# Designing a nanobody against a bacterial methylated-DNA--protein-cysteine methyltransferase

How does a binder grip a surface where acidic, basic and hydrophobic groups lie side by side? That is the problem posed by this site on a bacterial methylated-DNA--protein-cysteine methyltransferase, where a glutamate-rich helix adjoins loops bearing arginine, lysine and phenylalanine. A polar group that gives up its water here needs a suitable partner in return.

All structures and binding effects described here, however plausible, are computed predictions rather than measurements.

Target sequence: MHHQGIGYYESPVGTLLIESQDDAITTVNFLKDIRRQPIVTPVITQCIEELDEYFYKGRKFFTVEIQLNGTDFQKRVWNELTTIPFGTTTSYEDIALRIGDIKSIRAVGVANGQNPIAIIVPCHRVIGKNGDLVGYGGGMDNKEWLLHHEGSLLKQLSLFD

Starting nanobody (VHH), 124 residues: QVQLVESGGGLVQAGGSLRLSCAASRRLSDLALVAWFRQAPGKEREFVAKIQIRSGITTYGDSVKGRFTISRDNAEYLVYLQMDSLKPEDTAVYYCAALDRYGTFPDTEENYYWGQGTQVTVSS

Predicted complex (target, then binder):
Amino acid sequence: MHHQGIGYYESPVGTLLIESQDDAITTVNFLKDIRRQPIVTPVITQCIEELDEYFYKGRKFFTVEIQLNGTDFQKRVWNELTTIPFGTTTSYEDIALRIGDIKSIRAVGVANGQNPIAIIVPCHRVIGKNGDLVGYGGGMDNKEWLLHHEGSLLKQLSLFD
Amino acid sequence: QVQLVESGGGLVQAGGSLRLSCAASRRLSDLALVAWFRQAPGKEREFVAKIQIRSGITTYGDSVKGRFTISRDNAEYLVYLQMDSLKPEDTAVYYCAALDRYGTFPDTEENYYWGQGTQVTVSS
Repeated sequence: MHHQGIGYYESPVGTLLIESQDDAITTVNFLKDIRRQPIVTPVITQCIEELDEYFYKGRKFFTVEIQLNGTDFQKRVWNELTTIPFGTTTSYEDIALRIGDIKSIRAVGVANGQNPIAIIVPCHRVIGKNGDLVGYGGGMDNKEWLLHHEGSLLKQLSLFD
Repeated sequence: QVQLVESGGGLVQAGGSLRLSCAASRRLSDLALVAWFRQAPGKEREFVAKIQIRSGITTYGDSVKGRFTISRDNAEYLVYLQMDSLKPEDTAVYYCAALDRYGTFPDTEENYYWGQGTQVTVSS
């Protein structure tokens, strides 16, 4: 029997929809539709708490269980994203190189945008080679906000001083 | 920092049971998770079981699912690994590991606090 969870978190980047299945988070995404009835489970509660700590209490890394559902290629990209530390960025080309398929830069960008678990799987930390933010499923303002929150935009500015 | 001390290892016949304990030097509420790993001679260390302290959610390696149970005591300092239906393939040094709750370090094995290990030997 599958145990579905549904929760919502009011964040500085908008309302986040949080979904779980079988004691693992499957979705963290920017709410675009009407709210469904919440089904709060222990993993949903933990996810909300860790997100609150990320936004307000200095959490840099998540411990809540996640489950990534997608193609083998998507999962290779998403798993590589989880290695990008808080406060750093990497390029789409670097991700393509790490997964062993340098010719796949465009496909990496598509998979990055299809990330089902925003923030925890840090697709916002992937930017263009020359610092261009490119795109983000939650909008460019939210990507910029998250990078500023993590200090990575400030690091870039201090390098030019 | 967190110190972890395992106990309860020993020699047991196949089909038998054994309970391992992990004593933490701090309250479990200061930890995000506690996990058991094992390493047999000449093999890579393998994940056995994990408990998320905040949520109580447990996770098991495929080779032990249904036979091993991770739990914690109410006194907030001990984590147990109950091992039932033991097989010779379960012979290994068993390690307790933990990650602090504060989210400063990634959830990877190099960031865990580690115990010294306890030997479990399952005879045929």

Numbering runs sequentially along each chain, not by an antibody scheme.

In the starting model, the binder's CDR2 supplies salt bridges, from Lys50 to target Glu65 and from Arg54 to target Glu49 and Glu53. Its CDR3 runs along the target loop from Arg59 to Phe61. Each trial makes one substitution in the parent, meaning the best design so far, and is judged against it.

## Trial 1: P106M

Q: Is predicted binding to the target enhanced by the P106M variant?

A: No, it is greatly diminished. In the parent, Pro106 of CDR3 rests against target Phe61. With methionine, no reliable bound arrangement emerges. Both residues are nonpolar, but proline also restrains the backbone, so its ring may be shaping the loop as well as covering the phenylalanine. Pro106 stays.

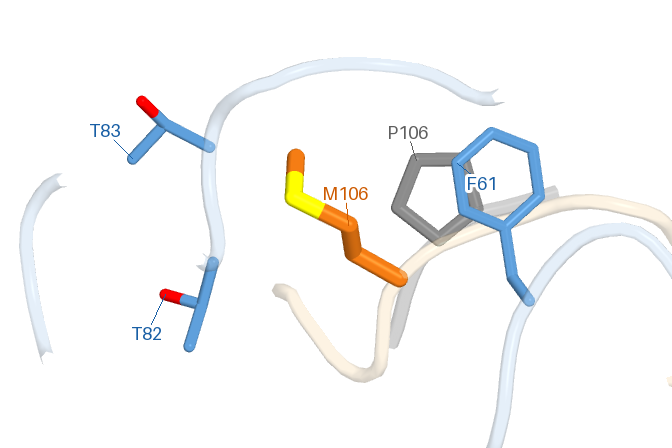
P106M laid onto the parent's pose near target Phe61, Thr82 and Thr83, with the old side chain gray, the new one orange and target residues blue. These views use one predicted model apiece and draw its polar contacts as dashes; only those that persist from model to model count as bonds in the text.

## Trial 2: F105R

Q: Would you expect F105R to loosen this binder's hold on the target?

A: No, it is predicted to tighten it. Phe105 in CDR3 only grazes target Phe61, and arginine does the same. The difference appears in CDR2, where binder Arg54 now packs against target Gln46 and Glu49. Trading a little-used aromatic ring for a water-friendly side chain may let the binder settle differently, though the local contacts do not explain the gain. The F105R variant becomes the parent.

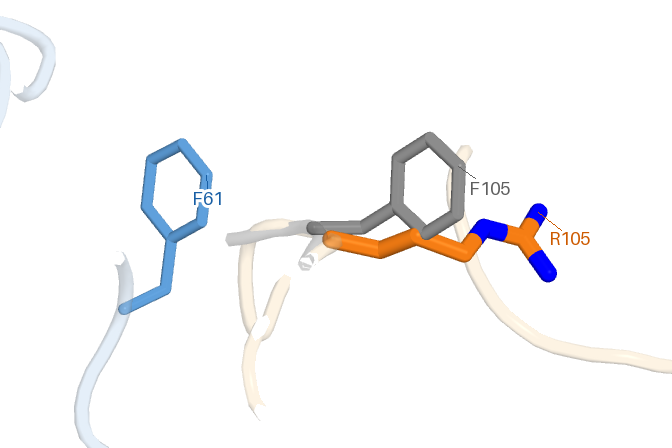
F105R beside target Phe61.

## Trial 3: G103L

Q: Does the G103L variant still hold onto the target as well as before?

A: No, its modelled hold is far weaker. Gly103 in CDR3 hydrogen-bonds, backbone to backbone, with target Lys60 and Phe61, and the leucine variant cannot be placed with confidence. Such bonds bring the main chains close together, which may leave no room for a branched side chain. Glycine is kept.

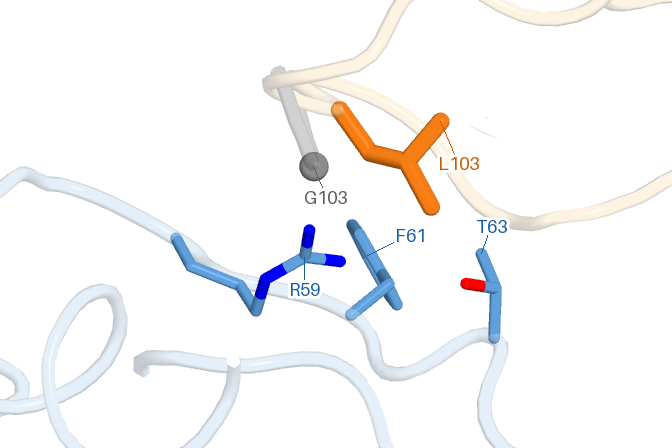
G103L with target Arg59, Phe61 and Thr63.

## Trial 4: Y102R

Q: Is Y102R tolerated without loss of predicted affinity?

A: No, much of it is lost. Tyr102 in CDR3 makes only glancing contact with target Arg59, yet the arginine variant has no dependable binding mode. So light a contact hardly explains the loss. The ring may support the loop's shape, and a positive charge near target Arg59 could add repulsion. The parent keeps its tyrosine.

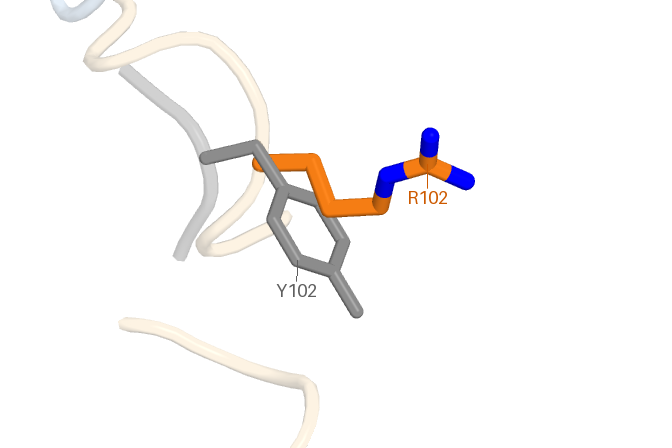
Y102R laid onto the parent's pose, with no target residue near enough to be drawn.

## Trial 5: G103N

Q: Does G103N enhance computed binding to the target?

A: No, it diminishes it sharply. The parent's backbone pairing with target Lys60 and Phe61 gives way to an uncertain placement. Asparagine is polar and can often adopt glycine-like backbone angles, yet it fares as leucine does. This suggests that the trouble is more than leucine's greasiness. The substitution is dropped.

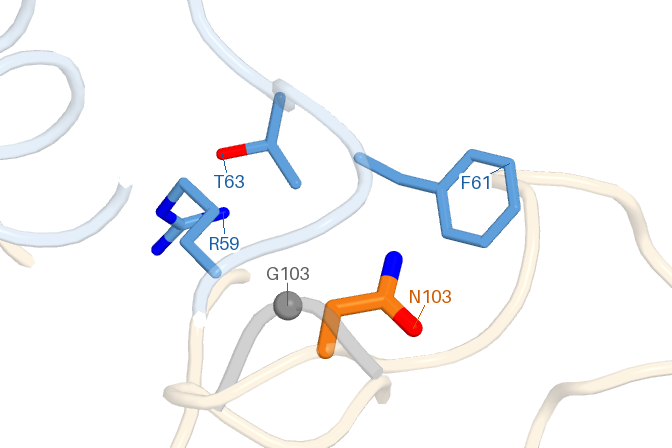
G103N alongside target Arg59, Phe61 and Thr63.

## Trial 6: T59I

Q: Would you expect T59I to loosen the binder's hold?

A: No, the predicted hold tightens. Binder Thr59, in CDR2, scarcely reaches target Glu65, whereas isoleucine packs against it. A glutamate has a nonpolar stem beneath its charged tip. Isoleucine keeps threonine's branched shape and extends further, so it plausibly covers that stem while leaving the charge available to binder Lys50. The parent now carries F105R/T59I.

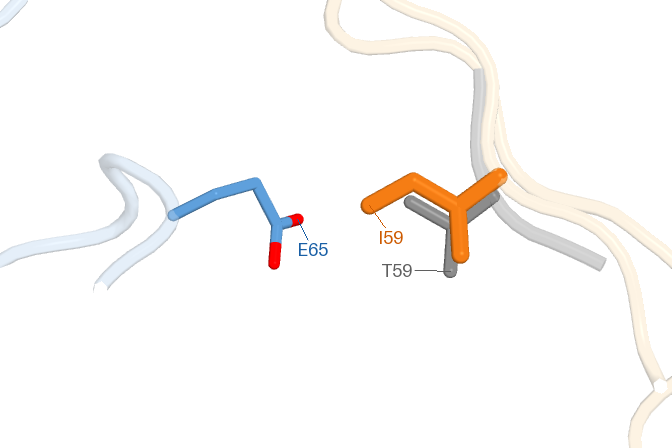
T59I next to target Glu65.

## Trial 7: I57K

Q: Does the I57K variant hold onto the target as well as its parent does?

A: No, it is predicted to hold on far less well. Ile57 in CDR2 lies against target Asp23 and Val43, while the lysine variant finds no convincing fit. Lysine could in principle pair with the aspartate, but the result suggests that compact, nonpolar packing on the valine is worth more. Ile57 is retained.

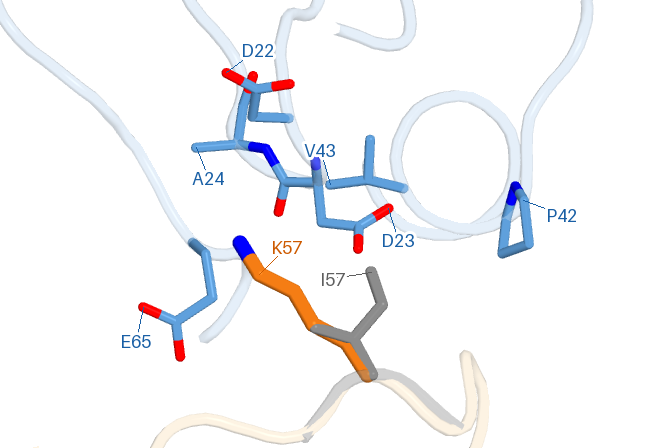
I57K laid onto the parent's pose among target residues including Asp23, Pro42, Val43 and Glu65.

## Trial 8: G103N

Q: With Ile59 now in the parent, is G103N tolerated without loss of affinity?

A: No, predicted affinity again falls steeply. Glycine bonds to the backbone of target Lys60 and Phe61, and asparagine once more leaves the complex poorly defined. Better packing in CDR2 apparently cannot offset this change in CDR3. The parent stands.

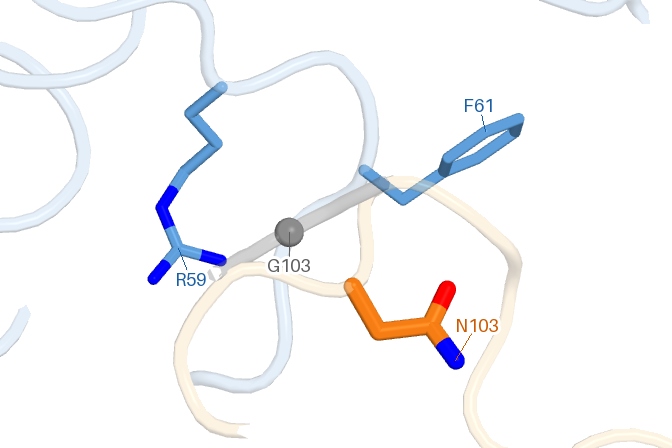
G103N laid onto the parent's pose near target Arg59 and Phe61.

## Trial 9: D107L

Q: Is modelled binding enhanced by the D107L variant?

A: No, it is much diminished. Asp107 in CDR3 sits against target Thr63, and leucine yields no trustworthy model of the complex. The two side chains branch similarly, but leucine has no charge and cannot accept hydrogen bonds. Aspartate's polarity may suit the threonine's surroundings or help organize the loop. Asp107 remains.

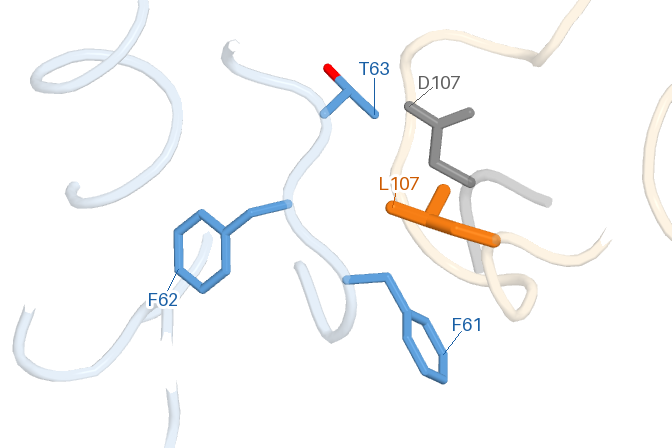
D107L with target Phe61, Phe62 and Thr63.

## Trial 10: G103K

Q: Would you expect G103K to loosen the nanobody's grip?

A: Yes, it loosens greatly in the prediction. In place of the backbone bonds from Gly103 to target Lys60 and Phe61, there is no settled interface. Lysine brings positive charge toward an already basic loop. Since neutral replacements also fare badly, however, crowding or backbone strain is the likelier shared cause. Lysine is not carried forward.

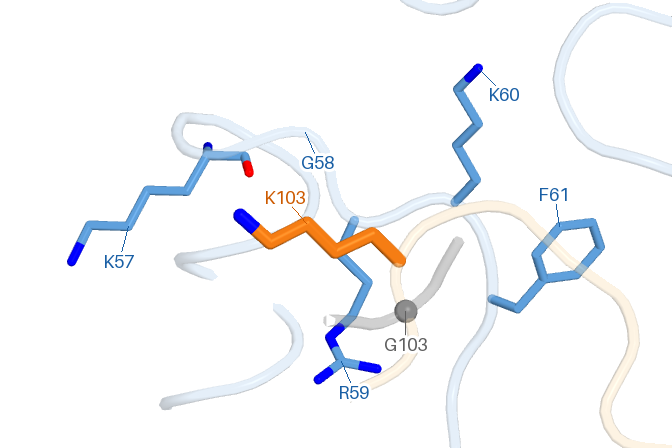
G103K laid onto the parent's pose beside the target stretch from Lys57 to Phe61.

## Trial 11: G103R

Q: Does the G103R variant still hold on as well as before?

A: No, its computed hold is much poorer. Arginine might seem able to reach the glutamates of the target helix, but no credible docking replaces glycine's pairing with target Lys60 and Phe61. Nonpolar, polar and charged replacements give the same outcome, which points to a need for glycine's small size or backbone freedom. The parent is unchanged.

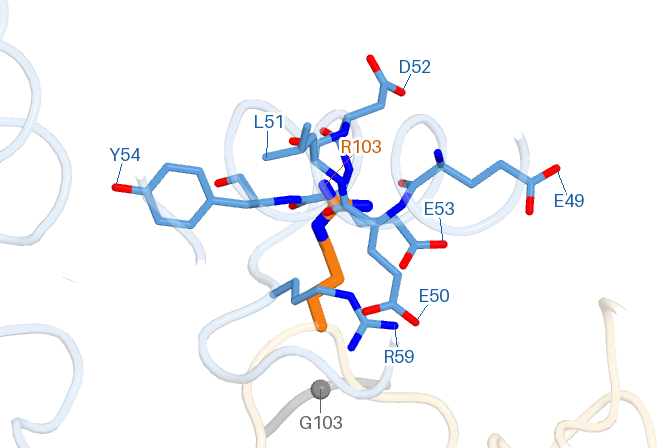
G103R laid onto the parent's pose near target Glu49 through Tyr54 and Arg59.

## Trial 12: Y102N

Q: Is Y102N tolerated without loss of affinity?

A: No, the predicted loss is large. Tyr102 just brushes target Arg59, and with asparagine the binder's position becomes uncertain. Asparagine is neutral, so charge repulsion cannot account for both this result and Y102R. Both remove the aromatic ring, which may brace CDR3, although the contacts with the target do not show this. Tyrosine stays.

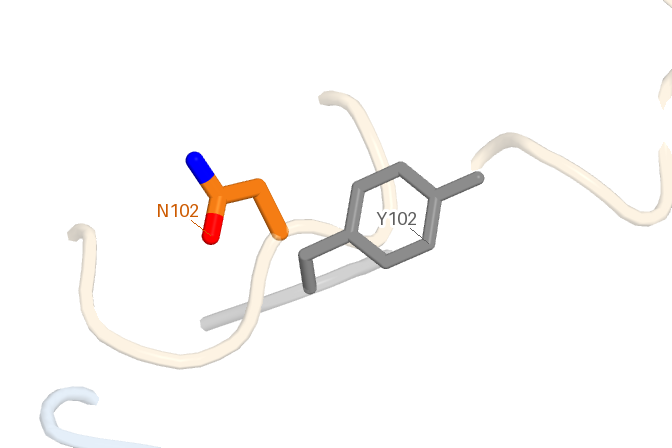
Y102N laid onto the parent's pose, where no target residue lies close enough to be drawn.

## Trial 13: K50Y

Q: Does the K50Y variant show enhanced binding in the model?

A: No, predicted binding is severely diminished. Binder Lys50 in CDR2 forms a salt bridge with target Glu65, while the tyrosine variant lacks a well-defined bound state. Tyrosine can donate a hydrogen bond but cannot balance the glutamate's charge, and its rigid ring may fit poorly where lysine can bend. Lys50 is kept.

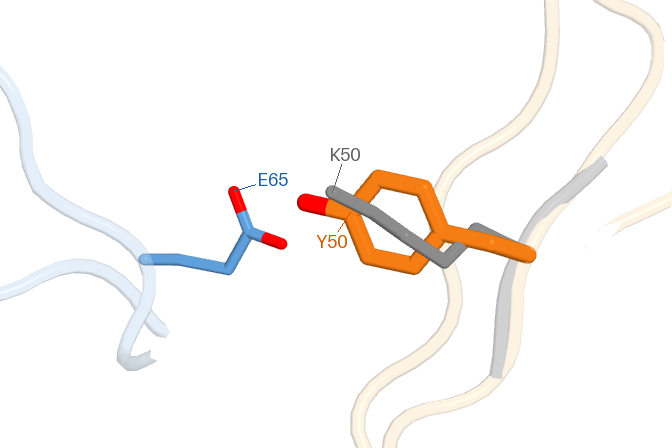
K50Y laid onto the parent's pose beside target Glu65.

## Trial 14: L99K

Q: Would you expect L99K to loosen the hold on the target?

A: Yes, the modelled hold loosens drastically. Leu99 in CDR3 has only marginal contact with target Thr63, yet lysine leaves the binding geometry unresolved. That contact alone is a poor explanation. Leucine may pack within the nanobody to support the loop, a role that a charged residue would fill badly. The parent retains Leu99.

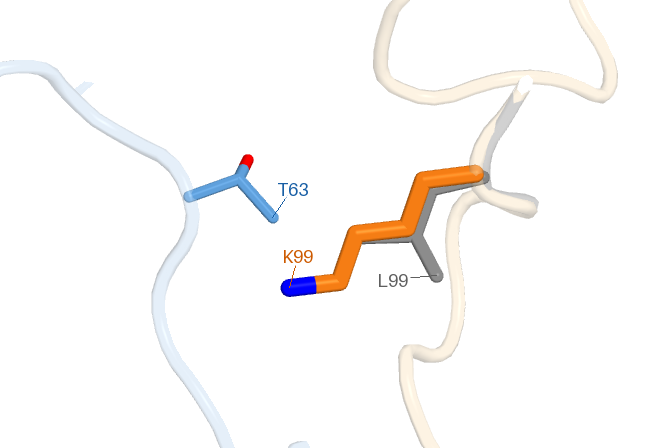
L99K laid onto the parent's pose near target Thr63.

## Trial 15: D107M

Q: Does the D107M variant hold onto the target as well as the parent?

A: No, it is predicted to hold on far more weakly. Asp107 packs against target Thr63, but methionine produces no reliable complex. Its flexible chain fares as badly as branched leucine, suggesting that the short, charged side chain matters more than added nonpolar surface. Aspartate stays.

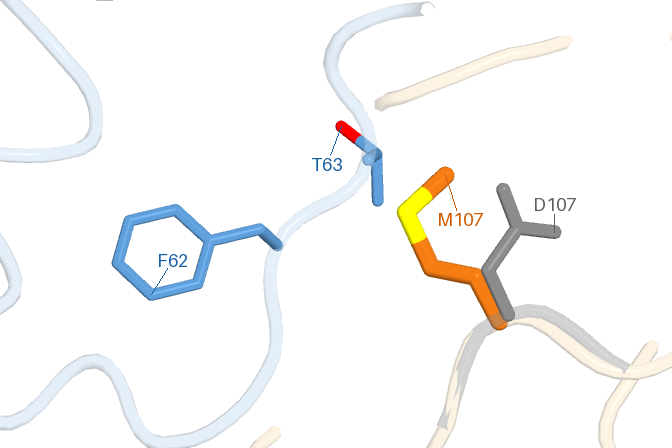
D107M laid onto the parent's pose with target Phe62 and Thr63.

## The resulting design

The best design carries F105R/T59I. It is predicted to bind far better than the starting nanobody, and its interface is modelled with confidence.

Final sequence: QVQLVESGGGLVQAGGSLRLSCAASRRLSDLALVAWFRQAPGKEREFVAKIQIRSGITIYGDSVKGRFTISRDNAEYLVYLQMDSLKPEDTAVYYCAALDRYGTRPDTEENYYWGQGTQVTVSS

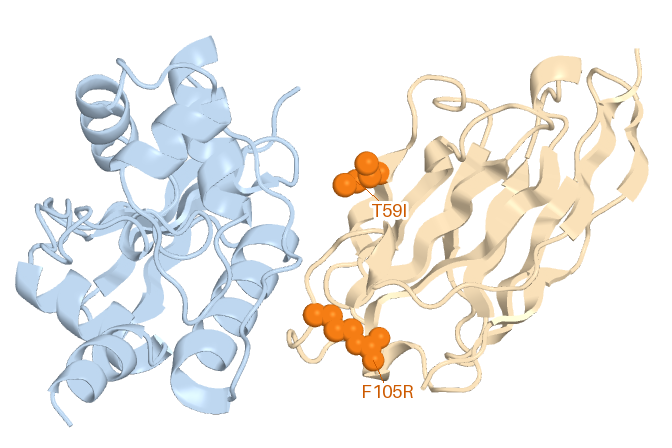
The whole final complex, with the target pale blue, the binder pale orange and the side chains that differ from the start shown as orange spheres.

## What this target wants from a binder

In CDR2, the predictions favor charge pairing with nonpolar packing beside it. Target Glu65 takes a positive partner in binder Lys50 and a branched hydrophobic neighbor in Ile59, while binder Ile57 covers target Asp23 and Val43.

Other modelled contacts come from positions that are never varied here. Binder Arg54 bridges to target Glu49 and Glu53, despite the like charge of target Arg59 nearby. Binder Gln52 and Ser55 hydrogen-bond to target Gln46, and Gln52 also bonds to target Glu65 and the backbone of Thr63. Ala32 of CDR1 rests on that same threonine.

In CDR3, the predictions favor a close backbone fit. Binder Arg101 uses its main chain to bond with target Arg59, and Gly103 pairs with the backbone of target Lys60 and Phe61. Binder Pro106 suits target Phe61, and Asp107 suits target Thr63. At binder position 105, arginine is preferred to phenylalanine.

The predictions argue against adding a side chain at binder position 103, removing the charge at 50 or 107, putting lysine at 57 or freeing the backbone at 106. They also favor keeping the aromatic Tyr102 and nonpolar Leu99, since a residue that hardly meets the target may still hold its loop in shape.